The target is a phosphopantetheine-binding protein from Halobacteria.

Target sequence: MAESVSDTIQNIIATVTRVDTDEFDGDTHFQDDLDVASLQIVEIAELTIQEVDGVVEIPDDDLVELETVADFTAYVEERAEPKAAN

Starting minibinder: SELSPEEREEFEARLQTLKEHVEALKKLAERIETEDDVEPLAEEAFEFFEAAREIVASLSLEELREASQVIRAAARTRIRIERALAEHEKRKAQ

Predicted complex (target, then binder):
């Protein structure tokens, strides 16, 4: 079974923040709940660009509007390309 | 531009410092990828990342937009260093 975009995003967030994936969910806020600094938000975005096919950029104007894990995940899901056809 | 001349001079100085920190971090990344004794390198990298984080935290929204390329370079370099440290831990465990 191919890893979903949501699973990929959760792993990226966990990697950057060092918070386990079972400690947050889609309703979690990057700043208020995870205390994510501005540099860390950019780290999450850059790692997503590297790991998710089809996501070639996440402009700053869009990034500042993505307040929760779910907001970020939906943004990426809308832009991601399927990896392999099934 | 929305920056006054004084604000622009201060921003340019902070941006230059940030660029220098990113260049130092890139050199540390290369050393961490190749050397066996990475603990002092990781400690040094942590200090540069903390300094970079403080600079980025001091920037206004307008300054963040102008510094975006450098901030993204800092983020990519941190990703590179964390991967290098993880790879070193895997080799050490074997």
């Amino acid at each position: 079974m191919a890893e979903s975009v949501s699973d990929t995003i959760q792993n990226i967030i966990a990697t950057v923040t060092r918070v386990d994936t079972d400690e947050f969910d889609g309703d979690t806020h990057f700043q208020d709940d995870l205390d994510v600094a501005s540099l860390q938000i950019v780290e999450i975005a850059e790692l997503t660009i590297q790991e998710v096919d089809g996501v070639v950029e996440i402009p700053d104007d869009d990034l500042v509007e993505l307040e929760t894990v779910a907001d970020f995940t939906a943004y990426v899901e809308e832009r991601a390309e399927p990896k392999a056809a099934n | 531009s929305e920056l006054s001349p004084e604000e622009r001079e201060e921003f340019e100085a902070r941006l230059q410092t940030l660029k220098e920190h990113v260049e130092a971090l890139k050199k540390l990344a290369e050393r961490i990828e190749t050397e066996d004794d990475v603990e002092p390198l990781a400690e040094e990298a942590f200090e540069f990342f903390e300094a970079a984080r403080e600079i980025v935290a001091s920037l206004s929204l307008e300054e963040l937009r102008e510094a975006s390329q450098v901030i993204r370079a800092a983020a990519r370099t941190r990703i590179r260093i964390e991967r290098a440290l993880a790879e070193h831990e895997k080799r050490k465990a074997q």

Every structure and every verdict on binding here comes from computation rather than experiment.

## Round 1: E82P + R83K

What happens with E82P + R83K, in the binder's third helix?

Result: A large predicted loss against the starting design, our first reference. Binder Glu82 originally forms a salt bridge with target Arg18, while Arg83 hydrogen-bonds to target Gln50 and pairs with Glu51. The variant has no reliable pose. Proline removes a charge and tends to break helices, but the lysine may share the blame.

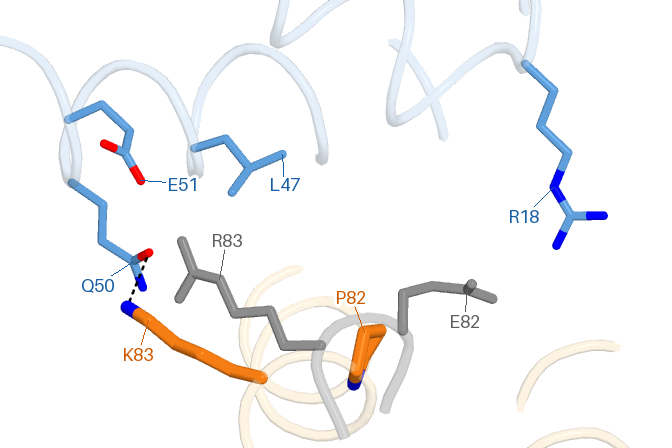
E82P + R83K near target Arg18, Leu47, Gln50 and Glu51, with old side chains in gray, new ones in orange and target residues in blue. Here and below, any dashes link polar atoms that lie close in one sampled model; the text counts only contacts that most of the models share.

## Round 2: F11L

Does F11L, in the first helix, make a difference?

Result: It ranks lower. Neither side chain makes steady contact with the target, so the interface offers no explanation. The smaller leucine may support the binder's own fold less well.

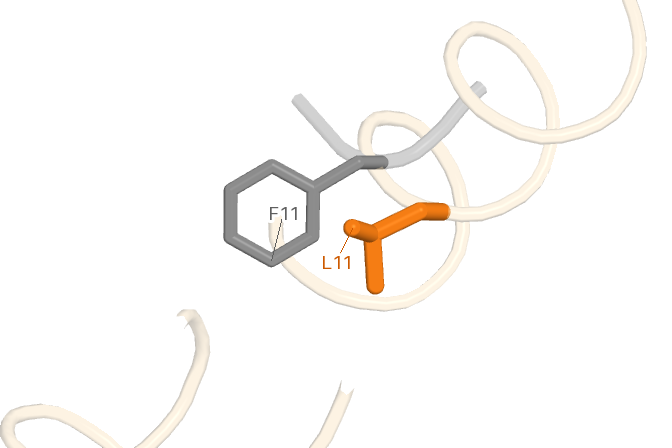
F11L, with no target residue close enough to draw.

## Round 3: R76Q

How does R76Q fare in the third helix?

Result: The variant is predicted to bind worse. Binder Arg76 lies against target Glu46 and forms a salt bridge with it. Neutral glutamine cannot supply that charge pairing, and the binder's placement becomes uncertain.

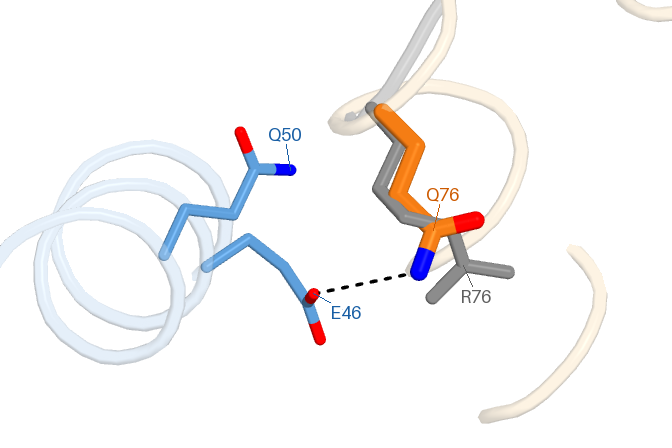
R76Q beside target Glu46 and Gln50.

## Round 4: R76E

What about R76E at the same position?

Result: It ranks far lower, with no dependable pose. An acid replaces the partner of target Glu46, so attraction probably turns into repulsion.

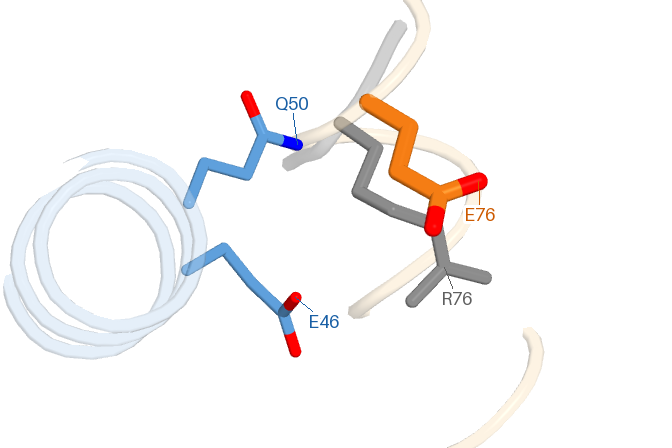
R76E with target Glu46 and Gln50.

## Round 5: R76N + I79F

How do the helical neighbours R76N + I79F do together?

Result: The predicted loss is large, and the binding arrangement is unresolved. Asparagine gives up the salt bridge to target Glu46, while a bulky ring replaces binder Ile79, which rests on target Glu46 and Leu47. Either could hurt.

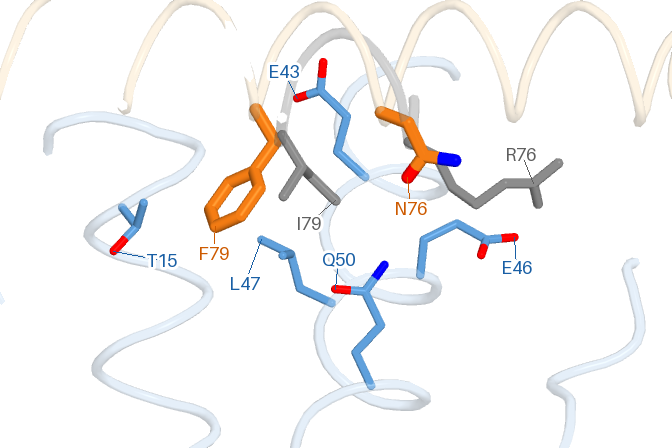
R76N + I79F near target Thr15, Glu43, Glu46, Leu47 and Gln50.

## Round 6: V56T

What does V56T do in the second helix?

Result: It ranks below the reference. Binder Val56 only grazes target Ser38 and Leu39, and the variant cannot be placed with confidence. Threonine is similar in shape, so its hydroxyl may be unwelcome beside the greasy leucine.

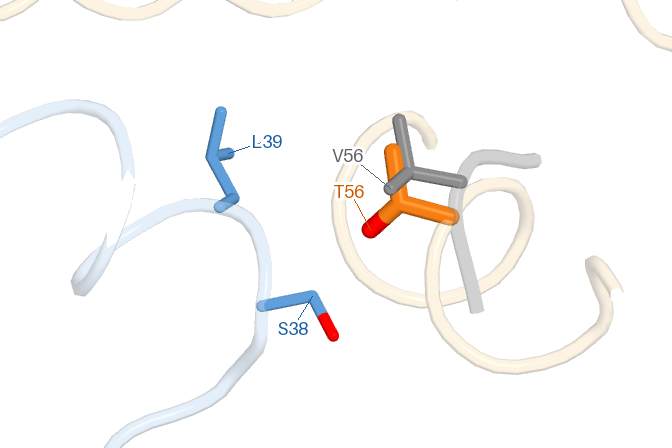
V56T next to target Ser38 and Leu39.

## Round 7: A75E + E82R

How does the third helix take A75E + E82R?

Result: This pair is predicted to bind far worse, and no clear pose emerges. Binder Ala75 nestles against target Val42 and Glu43, and Glu82 pairs with target Arg18. Each mutation could bring like charges together, though their effects cannot be separated.

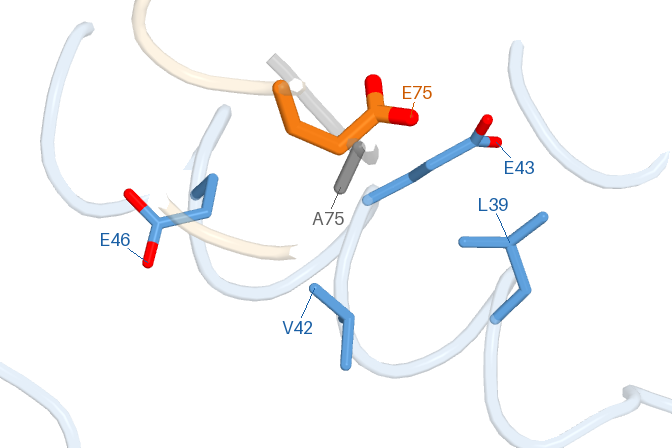
A75E with target Leu39, Val42, Glu43 and Glu46.

## Round 8: I71F + R78Y

What comes of adding aromatic rings with I71F + R78Y?

Result: A large predicted loss, without a trustworthy pose. Binder Ile71 sits on target Val42, while Arg78 forms a salt bridge with target Glu43 but lies near the like-charged Arg18. One or both rings may fit poorly.

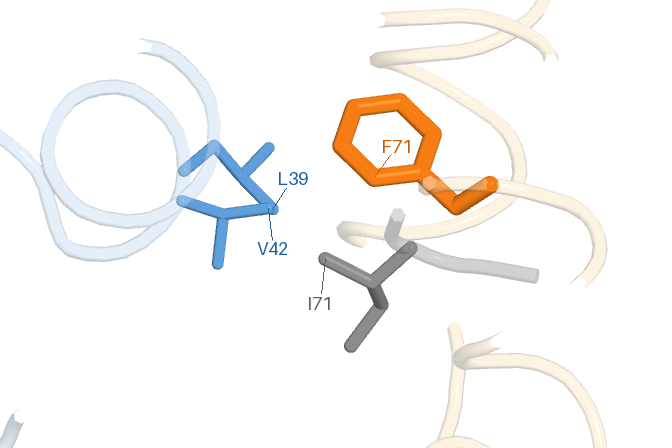
I71F beside target Leu39 and Val42.

## Round 9: R72M

Where does R72M, in the third helix, rank?

Result: Far lower. Binder Arg72 lies across target Val42 and Glu46, forms salt bridges with Glu46 and Asp60, and hydrogen-bonds to the backbone of Ile58. Methionine is long and flexible too, but cannot reproduce that polar network, which may be why its pose is uncertain.

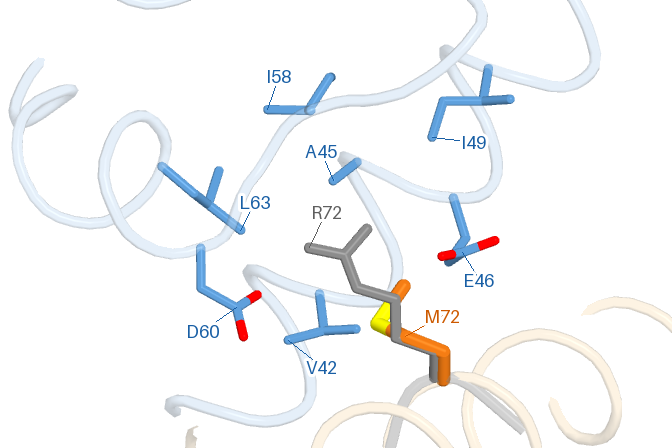
R72M laid onto the earlier design's pose, with target Val42, Ala45, Glu46, Ile49, Ile58, Asp60 and Leu63.

## Round 10: A75I + I79M

How does the hydrophobic pair A75I + I79M perform?

Result: Predicted binding is worse, and the docking is unclear. Isoleucine may crowd target Val42 and Glu43 where alanine fits, or methionine may match target Glu46 and Leu47 less well than binder Ile79 does.

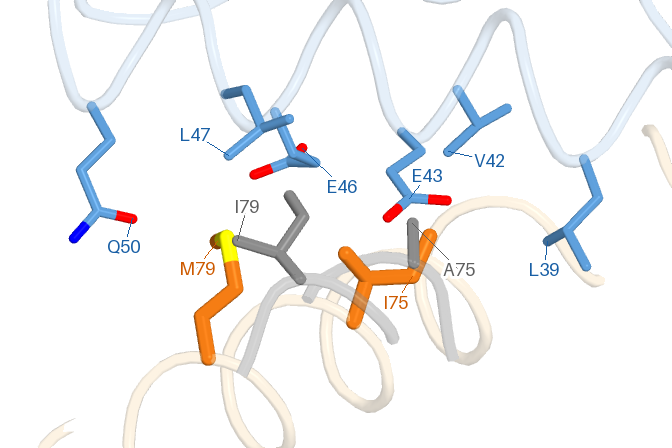
A75I + I79M with target Leu39, Val42, Glu43, Glu46, Leu47 and Gln50.

## Round 11: F49Y

What does a hydroxyl change in F49Y, on the second helix?

Result: A predicted gain, making this the new reference. Binder Phe49 has no steady target contact, but Tyr49 settles against target Leu39 and hydrogen-bonds to Glu43. Binder Arg53 now meets Leu39 as well. The hydroxyl plausibly anchors the ring and helps this helix engage.

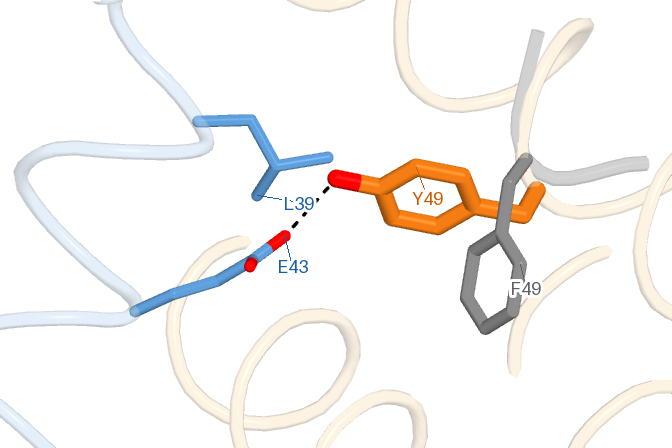
F49Y with target Leu39 and Glu43.

## Round 12: A75L

How does A75L fare in the third helix?

Result: It ranks far below the Tyr49 reference and lacks a convincing pose. This time position 75 changes alone. Every larger residue tried here accompanies a predicted loss, suggesting little room against target Val42 and Glu43.

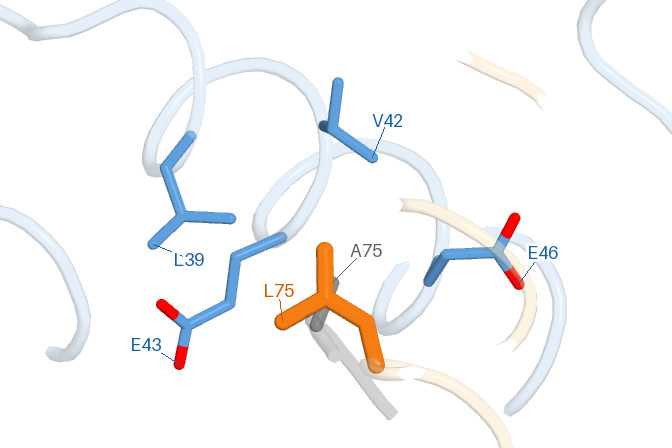
A75L among target Leu39, Val42, Glu43 and Glu46.

## Round 13: L64M

What about L64M, early in the third helix?

Result: It is predicted to bind far better and joins F49Y in the reference. Binder Leu64 just brushes target Asp60, and Met64 brushes both Asp60 and Ser38. Such faint contacts do not explain a gain this large.

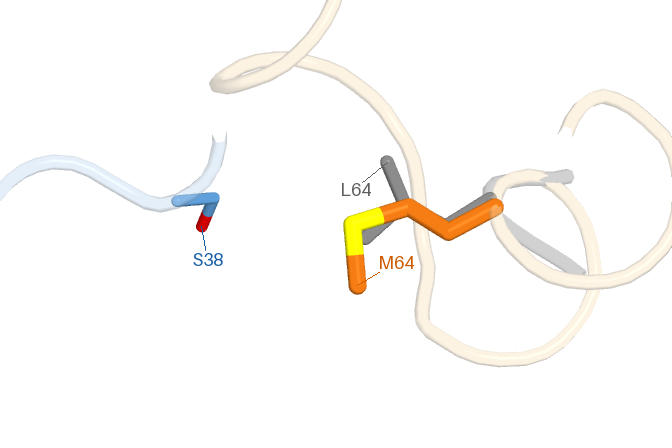
L64M near target Ser38.

## Round 14: R53I + R78Q

What follows from R53I + R78Q, on the second and third helices?

Result: The pair ranks higher, and both mutations carry forward. Binder Arg53 contacts target Ala37 and Leu39; Ile53 keeps only Leu39, a natural hydrophobic partner. Binder Arg78, which in this reference has no salt bridge to target Glu43, sits near target Arg18. Gln78 still leans on Glu43 without that like-charge pairing.

Binder Ala74 also gains contact with Leu39, and Ile79 with Glu43. Better packing and less repulsion may both contribute, but neither mutation is tested alone.

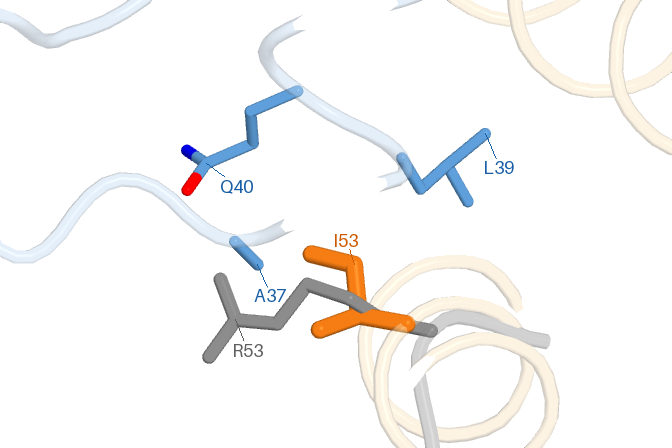
R53I with target Ala37, Leu39 and Gln40.

## Round 15: I53V + A74R

How does I53V + A74R compare, across the same helices?

Result: The predicted loss is large. The shorter Val53 only skims target Ala37 and Leu39. Binder Arg74 keeps the alanine's contact with Leu39 and adds a salt bridge to target Glu43, while Ile79 reaches target Gln50.

However, binder Tyr49 loses its hydrogen bond and packing with Glu43, and Gln78 loses its packing there too. The arginine may displace them, or the valine may loosen the fit. A new salt bridge does not guarantee a better interface.

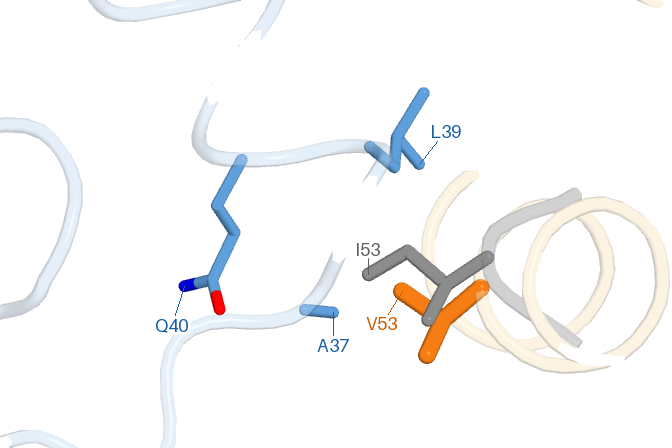
I53V with target Ala37, Leu39 and Gln40.

## Round 16: L61M

Does L61M, at the start of the third helix, shift the ranking?

Result: It is essentially a tie, so the reference keeps Leu61. Methionine rests against target Val64, which leucine hardly reaches, but the closer contact brings no clear predicted benefit.

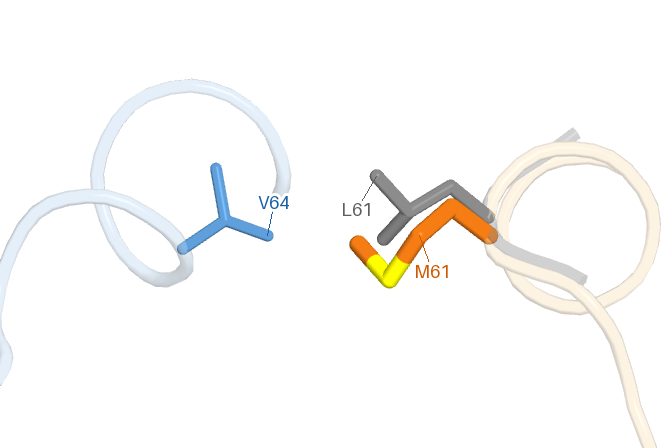
L61M beside target Val64.

## Round 17: R72F

How does an aromatic ring do in R72F?

Result: The variant is predicted to bind far worse. Binder Phe72 still covers target Val42 and Glu46, but the salt bridges to Glu46 and Asp60 and the hydrogen bond to the Ile58 backbone disappear. Binder Tyr49 also stops packing against target Glu43. As with methionine, hydrophobic bulk seems a poor substitute for arginine's polar tip.

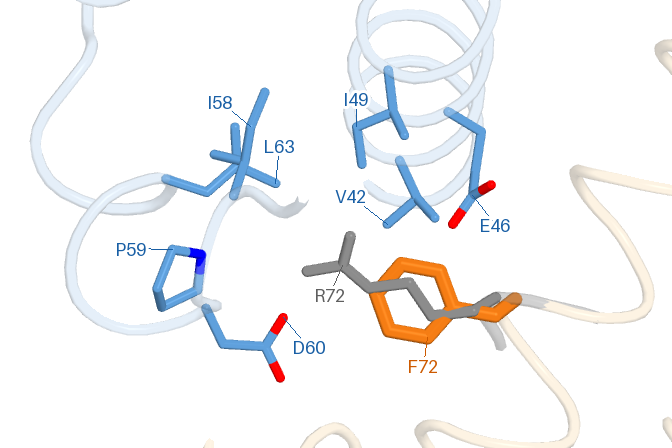
R72F with target Val42, Glu46, Ile49, Ile58, Pro59, Asp60 and Leu63.

## Round 18: R76Y

And what does R76Y do, a turn further along?

Result: It ranks lower. Binder Tyr76 keeps contact with target Glu46 but trades the salt bridge for a hydrogen bond. Binder Arg72 loses its packing against Glu46, as does Gln78 against target Glu43. Every replacement tried at 76 removes the positive charge, which likely matters here.

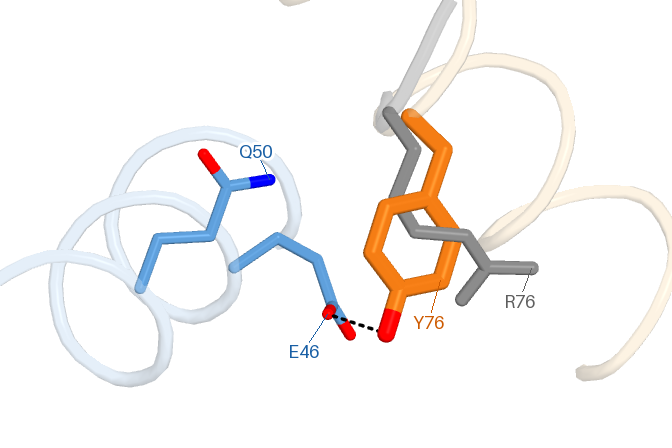
R76Y next to target Glu46 and Gln50.

## What the predictions favor

The best design is the round 14 reference, F49Y + R53I + L64M + R78Q. It ranks far higher than the start and has a confidently modelled interface.

Final sequence: SELSPEEREEFEARLQTLKEHVEALKKLAERIETEDDVEPLAEEAFEFYEAAIEIVASLSLEEMREASQVIRAAARTQIRIERALAEHEKRKAQ

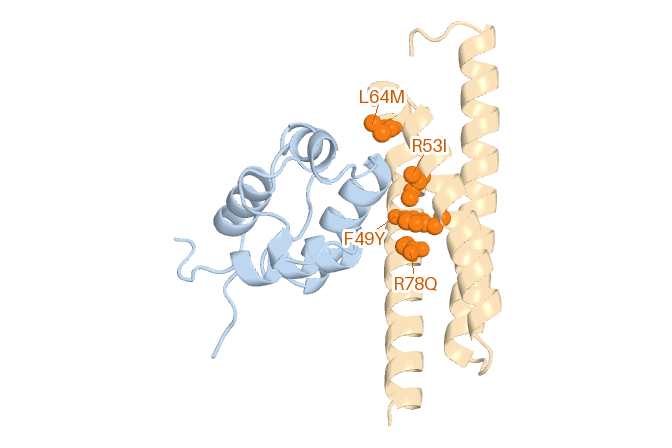
The final complex, with the target in pale blue, the binder in pale orange and side chains that differ from the start as orange spheres.

The predictions favor positive charge facing the target's acidic patch: binder Arg72 against Glu46 and Asp60, and Arg76 against Glu46. Around these, binder Arg65 pairs with target Asp61, Ser68 with Asp60, Glu82 with Arg18 and Arg83 with Gln50, though none of these positions is tested alone.

Target Leu39 suits a nonpolar surround, supplied by binder Ile53, Val56, Ala74 and Tyr49, whose hydroxyl also reaches target Glu43. Binder Ile71 and a small Ala75 cover target Val42, while Ile79 meets Leu47. Neutral Gln78 fits against Glu43, and Met64 is favored for reasons the contacts leave open.

The predictions argue against replacing Arg72 or Arg76 with neutral or acidic residues, enlarging Ala75 or making Val56 polar. They also suggest caution with new contacts that cost Tyr49 its hold on target Glu43, and with changes away from the interface, such as at binder Phe11.